# Fitting a nanobody to a winged helix-turn-helix domain

A surface that mixes hydrocarbon, charge and exposed backbone poses a chemical problem: a binder must cover the nonpolar parts while replacing the hydrogen bonds of any polar groups it hides from water. The site on this bacterial winged helix-turn-helix domain-containing protein is such a surface, with nonpolar helical side chains bordered by loops and basic residues.

Target sequence: TELPLTRKEFEILLLLVQNKGRTLTHEIILSRIWGYDFEGDGSTVHTHIKNLRAKLTENIIKTIRGVGYRLEES

Starting nanobody (VHH): QVQLVESGGGLVQAGGSLRLSCAASGNISKIRVTGWYRQTPGSQRELVATIAFDYDDDAGNTNYVDSVKGRFTISGDNAKNTVYLQMSSLKPEDTAVYYCNLYGKDKSTGLIGEYWGQGTQVTVSS

The two are predicted to dock like this:
């Protein structure tokens, strides 16, 4: 059985792909994926990134501590 | 194993059109993100367009960088595992090697990988 991506995980992957090489802040990811009026915090993004990483063959999502995340070429 | 093969590049006069194809082979899932990038010598690859296929959308969700909006159209044919870039109103500054890129699950591993094609040259003469 395949490991399915959730809709939020897929949306984050797409956003990172569209911005490959650029660091996206926790706030930008949160606002783009959940909306600017969502009252969650960076831990929401971290949890989804953790789950997304577990489904990738290589560690191509780099954490920029205290800032956000960046998709790099494998 | 997953492989991508681009075709359709060539030499064309400014104002002309070309259609690039990116055929994916191998055992890959329907959920995927495919994109076209382009690169000139001495520069990093830049994104041109993406098409994303999710659980509910066989037609795909498209996105374009501003410099090609209105001139380029990305589309897909899921039956053939092929993505196209229709380029119109070509300008000399569109001259580059065009690469297709895919993020998708290799069904043999069950994990999402990143795959690149070999590139196809597009040259637009003035």
């Amino acid at each position: 059985t395949e490991l399915p991506l959730t809709r939020k995980e897929f949306e984050i992957l797409l956003l990172l792909v569209q911005n490959k090489g650029r660091t996206l802040t926790h706030e930008i990811i949160l606002s783009r994926i959940w909306g600017y009026d969502f009252e969650g915090d960076g831990s929401t993004v971290h949890t989804h990134i953790k789950n997304l990483r577990a489904k990738l063959t290589e560690n191509i999502i780099k954490t920029i501590r205290g800032v956000g995340y960046r998709l790099e070429e494998s | 194993q997953v492989q991508l093969v681009e075709s359709g590049g060539g030499l064309v006069q400014a104002g002309g059109s070309l259609r690039l194809s990116c055929a994916a082979s191998g055992n890959i899932s329907k959920i995927r993100v495919t994109g076209w990038y382009r690169q000139t010598p001495g520069s990093q690859r830049e994104l041109v367009a993406t098409i994303a296929f999710d659980y509910d959308d066989d037609a795909g969700n498209t996105n374009y960088v501003d410099s090609v909006k209105g001139r380029f159209t990305i589309s897909g044919d899921n039956a053939k595992n092929t993505v196209y870039l229709q380029m119109s109103s070509l300008k000399p500054e569109d001259t580059a090697v065009y690469y297709c890129n895919l993020y998708g699950k290799d069904k043999s591993t069950g994990l999402i990988g990143e795959y690149w094609g070999q590139g196809t040259q597009v040259t637009v003469s003035s």

Numbering runs sequentially along each chain rather than following an antibody scheme. All structures and binding effects here are computed rather than measured, and may be mistaken.

At the start, binder I31, V33 and A52 cover the helix bearing target F10, L14 and V17. In the binder's CDR3 loop, I112 lies against target L5 and L56, while E114 forms a salt bridge with target K20. Each mutant is compared with the baseline, the best design up to that point, and all mutations are in the binder.

## Y55H

Y55H ranks higher than the starting design and becomes the baseline. In CDR2, tyrosine donates a hydrogen bond to the backbone of target L5, whereas the smaller histidine makes no lasting contact. That bond appears dispensable, but the contacts do not explain the gain.

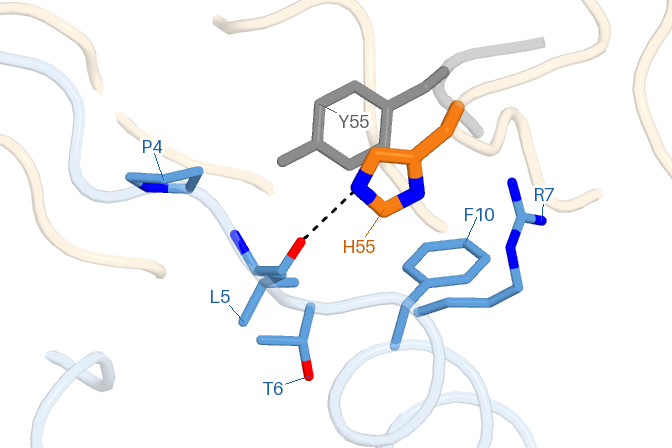
Y55H near target L5, T6, R7 and F10, with the old side chain gray, the new one orange and target residues blue. Throughout, dashed lines are the polar contacts of just the one model drawn; the description keeps to bonds found in a majority of the models.

## K105Y + I112H

This CDR3 double mutant is a poorer predicted binder and is set aside. Lysine 105 rests against acidic target E2, which tyrosine only grazes. Histidine 112 retains isoleucine's contacts and adds target P4, but places a polar ring between target L5 and L56. Binder N101 also loses its hydrogen bond to target K20. Either mutation could be responsible.

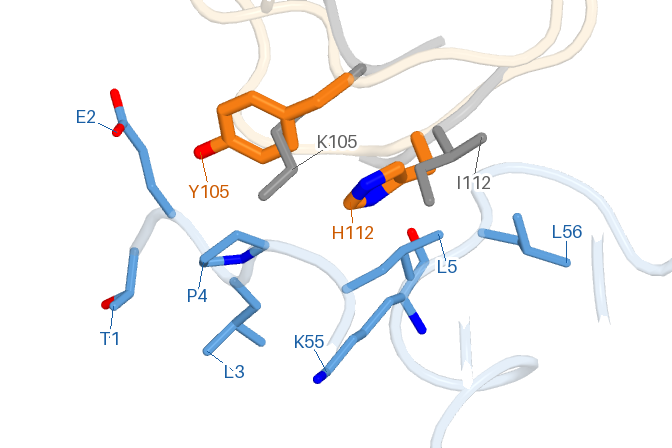
K105Y + I112H among target E2, P4, L5 and L56.

## D54Y

The calculation favors D54Y, which joins H55 in the baseline. The CDR2 aspartate, salt-bridged to target R7 at the start, touches only target F10 in the H55 design. Tyrosine spreads across target T6, R7 and F10 and hydrogen-bonds to the backbone of L5 and R7. Its broad ring probably covers this surface better than a short carboxylate can.

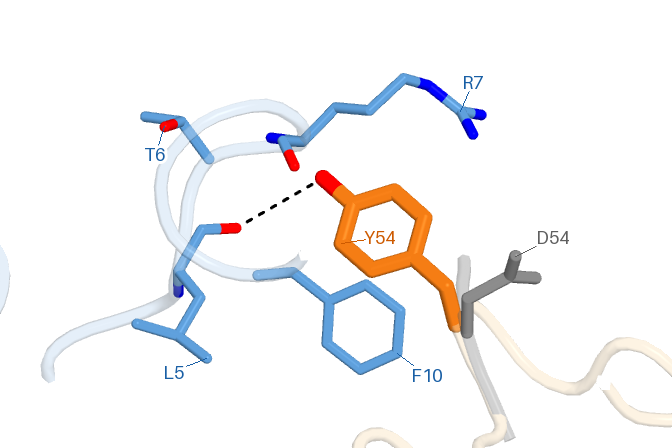
D54Y beside target L5, T6, R7 and F10.

## I112H

On its own, I112H ranks far lower and is discarded. Isoleucine sits against target L5 and L56 while its backbone hydrogen-bonds to target K55 and T57. With histidine, no reliable binding arrangement emerges, suggesting that a flat, polar ring suits this nonpolar niche badly.

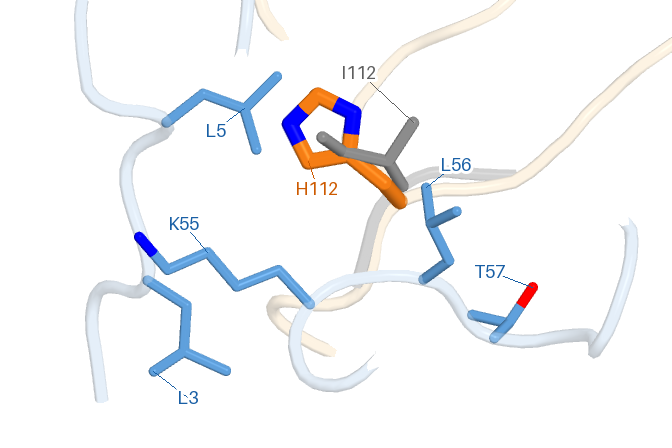
I112H with target L5, K55, L56 and T57.

## K30S

K30S leaves the ranking essentially unchanged, so lysine stays. Neither side chain at this CDR1 position consistently reaches the target, which may be why removing the charge matters little.

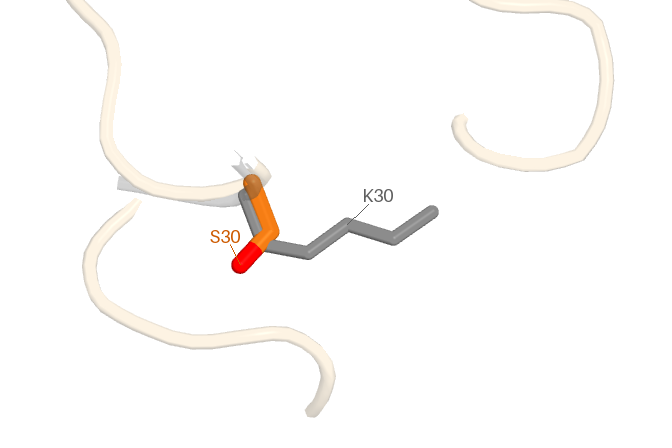
K30S, with no target residue near enough to draw.

## F53L + I112L

Together, F53L and I112L underperform badly in silico, and neither is kept. CDR2 position 53 skims target F10 with either side chain. Leucine 112 preserves the backbone bonds and still meets target L5 and L56, although binder K105 loses its salt bridge to target E2. Moving isoleucine's branch point may spoil a close fit, but the paired mutations leave the cause uncertain.

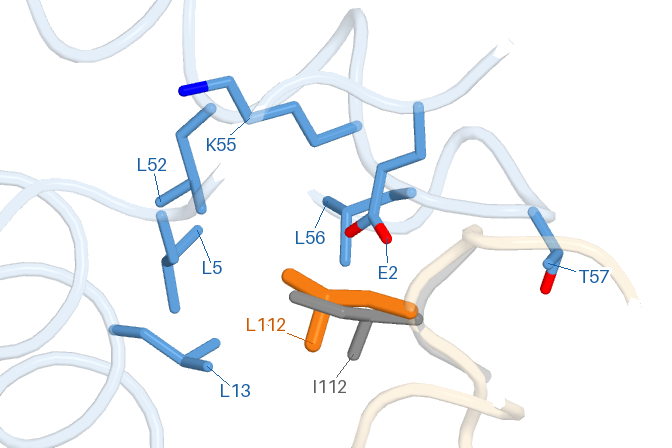
The I112L mutation amid target L5, L13, K55, L56 and T57.

## V33T

V33T is strongly disfavored by the calculation, and the baseline holds. In CDR1, valine nestles against target F10, L14 and V17; the threonine mutant yields no trustworthy complex. Threonine has nearly valine's shape but trades a methyl for a hydroxyl, so the likely cost is burying a polar group against hydrocarbon.

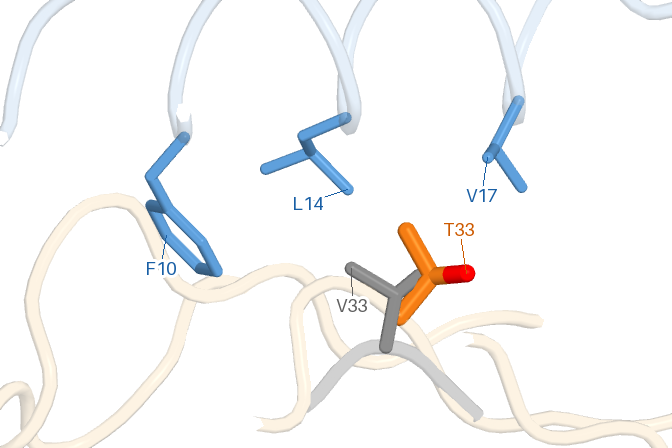
V33T laid onto the earlier design's pose, beside target F10, L14 and V17.

## I112W

I112W is a much poorer predicted binder and is dropped. Tryptophan still touches target L5 and L56, but the backbone bond to target K55 disappears, as does the contact between binder K105 and target E2. The bulky ring may push the loop out of place, suggesting that nonpolar character alone is insufficient here.

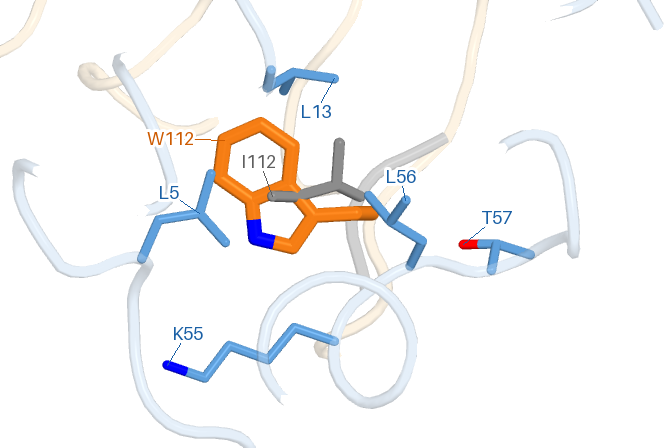
I112W next to target L5, L13, K55, L56 and T57.

## Y54W

Y54W ranks about level with the baseline, which keeps tyrosine. Tryptophan covers target T6, R7 and F10 without tyrosine's hydrogen bonds to the target backbone. Ring contact may therefore matter more than those bonds.

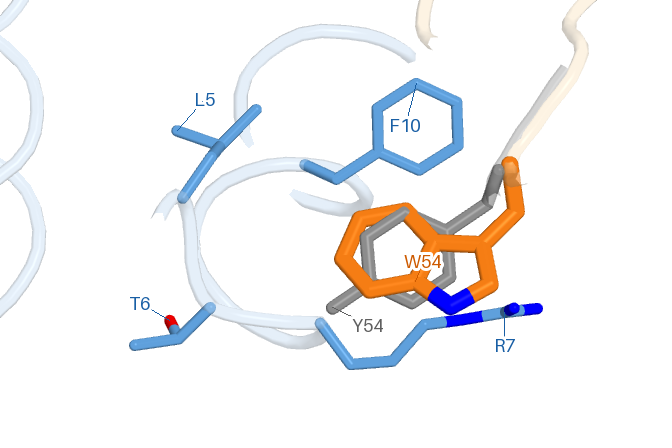
Y54W over target L5, T6, R7 and F10.

## G110F

The calculation is indifferent to G110F, and it is not adopted. The CDR3 glycine brushes target T1, E2 and L3, while phenylalanine leans on E2. A charged residue at the chain's end probably offers a ring little useful burial.

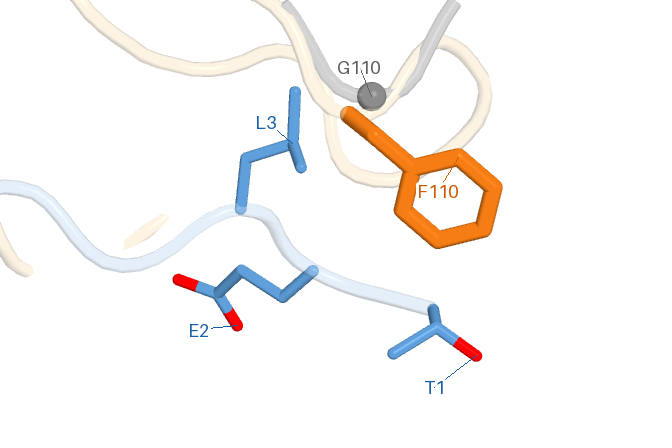
G110F near target T1, E2 and L3.

## V33I

V33I outperforms the baseline in silico and is carried forward. Isoleucine keeps valine's contacts with target F10, L14 and V17 and extends to L13. Its extra carbon plausibly fills spare room while keeping the patch nonpolar, consistent with the penalty for threonine.

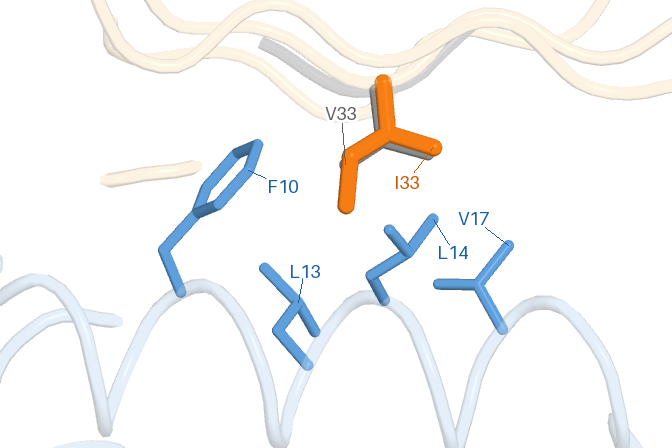
V33I against target F10, L13, L14 and V17.

## F53Y

With F53Y the ranking hardly moves, and phenylalanine remains. Both rings only graze target F10, so the hydroxyl seems to add little. Elsewhere, binder I31 gains contact with target L5, while binder R45 loses a salt bridge to target E73.

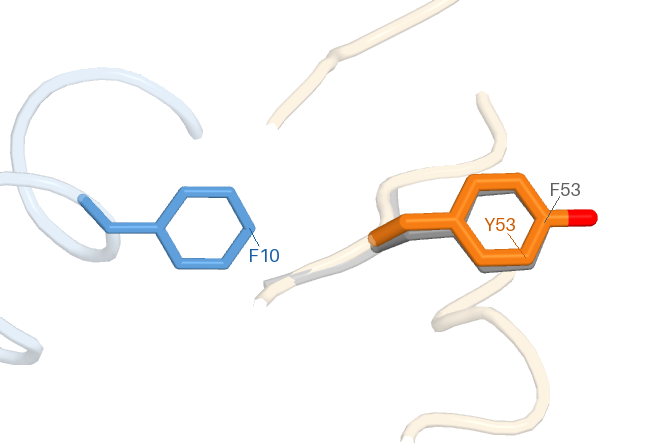
F53Y beside target F10.

## F53N

F53N performs much like the baseline and is not retained. Small, polar asparagine has the same glancing contact with target F10 as phenylalanine, so an aromatic ring appears unnecessary here.

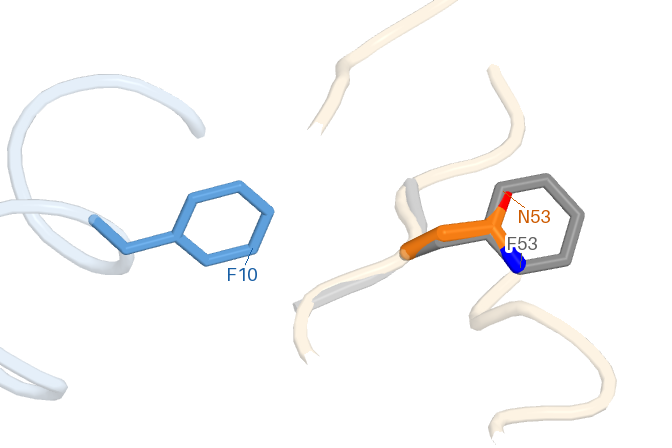
F53N beside target F10.

## Y54F

Y54F is a comparable predicted binder, leaving the baseline as it is. Removing the hydroxyl eliminates the hydrogen bonds to the backbone of target L5 and R7, but the ring still covers T6, R7 and F10. Some contacts elsewhere also lapse, including the bond from binder Y37 to target K20. As with tryptophan, the ring seems to be what counts.

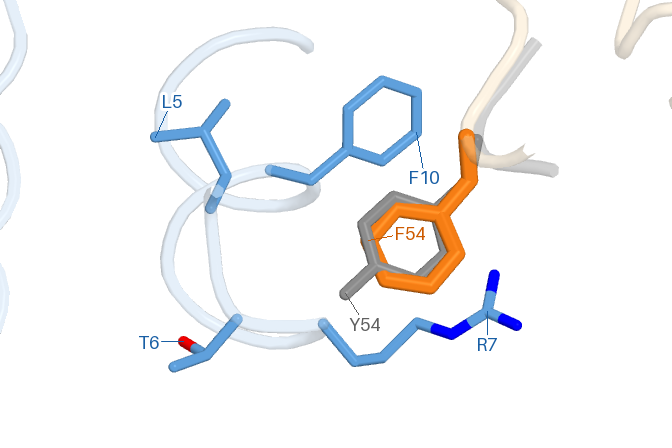
Y54F over target L5, T6, R7 and F10.

## K105R

K105R ranks neither clearly higher nor lower, so lysine is kept. Arginine preserves the salt bridge to target E2 and rests against it, but gives up lysine's hydrogen bond to the backbone of target L3. Either positive side chain appears adequate.

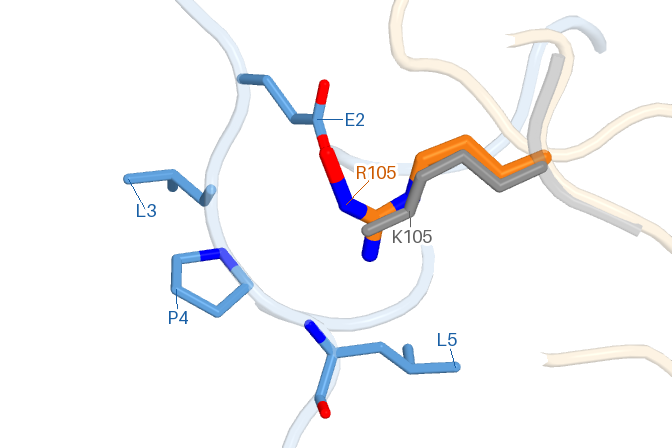
K105R near target E2, L3, P4 and L5.

## I112E

The calculation heavily disfavors I112E, and isoleucine stays. Glutamate remains against target L5 and L56 but loses the contact with L13 and the backbone bond to K55. Binder Y37 and K105 also lose hydrogen bonds to the target. Stripping water from a carboxylate to place it among leucines is probably costly.

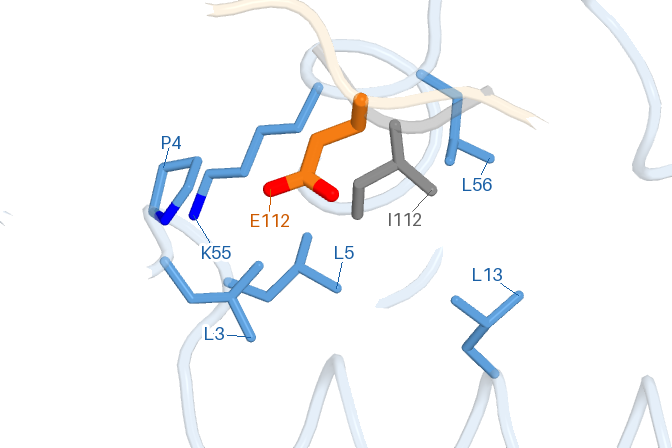
I112E among target L5, L13, K55 and L56.

## R32M + F53H

R32M + F53H is a better predicted binder, and both mutations enter the baseline. In CDR1, arginine 32 only skims target F10, whereas methionine settles against P4, L5 and F10. Position 53 stays marginal as histidine. Binder Y54 and I112 gain contacts with target L3 and P4, respectively, while binder I31 and Y103 lose some of theirs. Methionine's flexible, nonpolar chain is a plausible source of the gain, though neither mutation is tested alone.

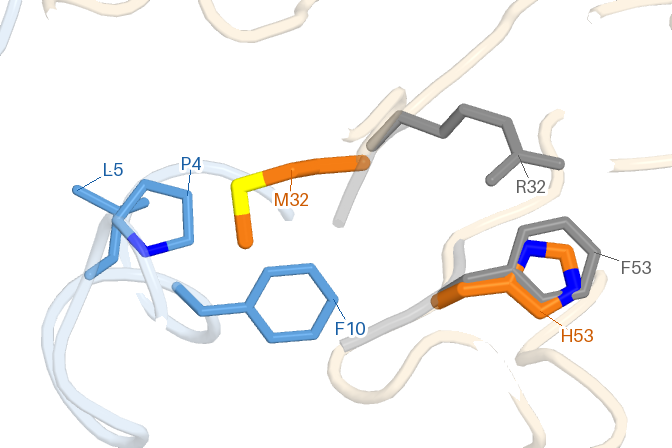
R32M + F53H with target P4, L5 and F10.

## H53F + Y54D

Restoring these starting residues with H53F + Y54D lowers the ranking, so the baseline stands. Position 53 still just brushes target F10. Aspartate 54 keeps only F10, giving up tyrosine's contacts with target L3, L5, T6 and R7, and binder M32 and I112 lose touch with target P4. The result agrees with the earlier benefit of D54Y, although position 53 may contribute.

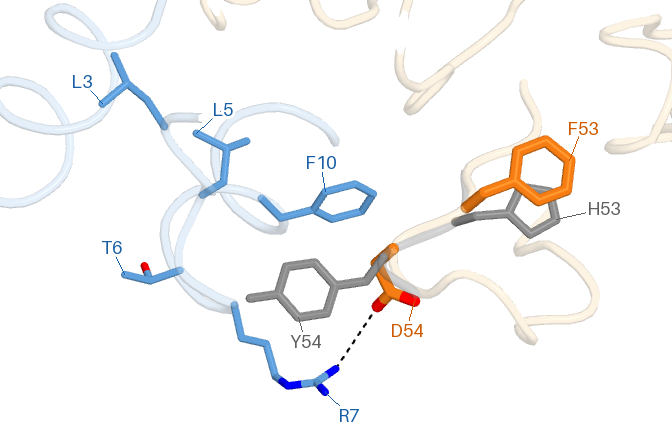
H53F + Y54D beside target L3, L5, T6, R7 and F10.

## The resulting design

The best design carries R32M + V33I + F53H + D54Y + Y55H. It ranks far higher than the start, and its interface is predicted with confidence.

Final sequence: QVQLVESGGGLVQAGGSLRLSCAASGNISKIMITGWYRQTPGSQRELVATIAHYHDDDAGNTNYVDSVKGRFTISGDNAKNTVYLQMSSLKPEDTAVYYCNLYGKDKSTGLIGEYWGQGTQVTVSS

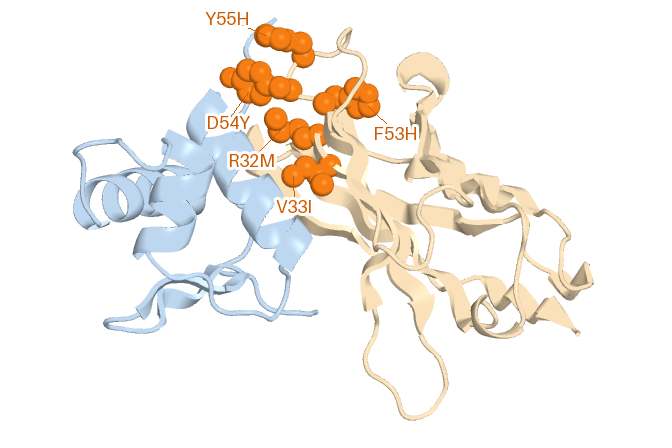
The final complex, with the target pale blue, the binder pale orange and side chains that differ from the start as orange spheres.

## What this target wants

The predictions favor close nonpolar packing, with isoleucine at binder position 33 against target L13, L14 and V17, and at 112 against target P4, L5 and L56. The backbone of 112 also hydrogen-bonds to target K55 and T57. Position 54 prefers an aromatic ring across target T6, R7 and F10, with tyrosine, phenylalanine and tryptophan roughly equivalent. Methionine 32 extends the nonpolar cover, though its benefit is seen only together with H53.

Polar partners complete the modelled interface: binder Y37, N101, Y103 and E114 engage target K20, and binder T50 hydrogen-bonds to target Q18. These positions are not varied, so their importance is untested. Histidine is favored over tyrosine at 55 for unclear reasons, while positions 30, 53, 105 and 110 tolerate the single mutations tried.

The calculations argue against a hydroxyl at 33, aspartate at 54, and polar, charged or bulky replacements at 112, where even leucine is suspect.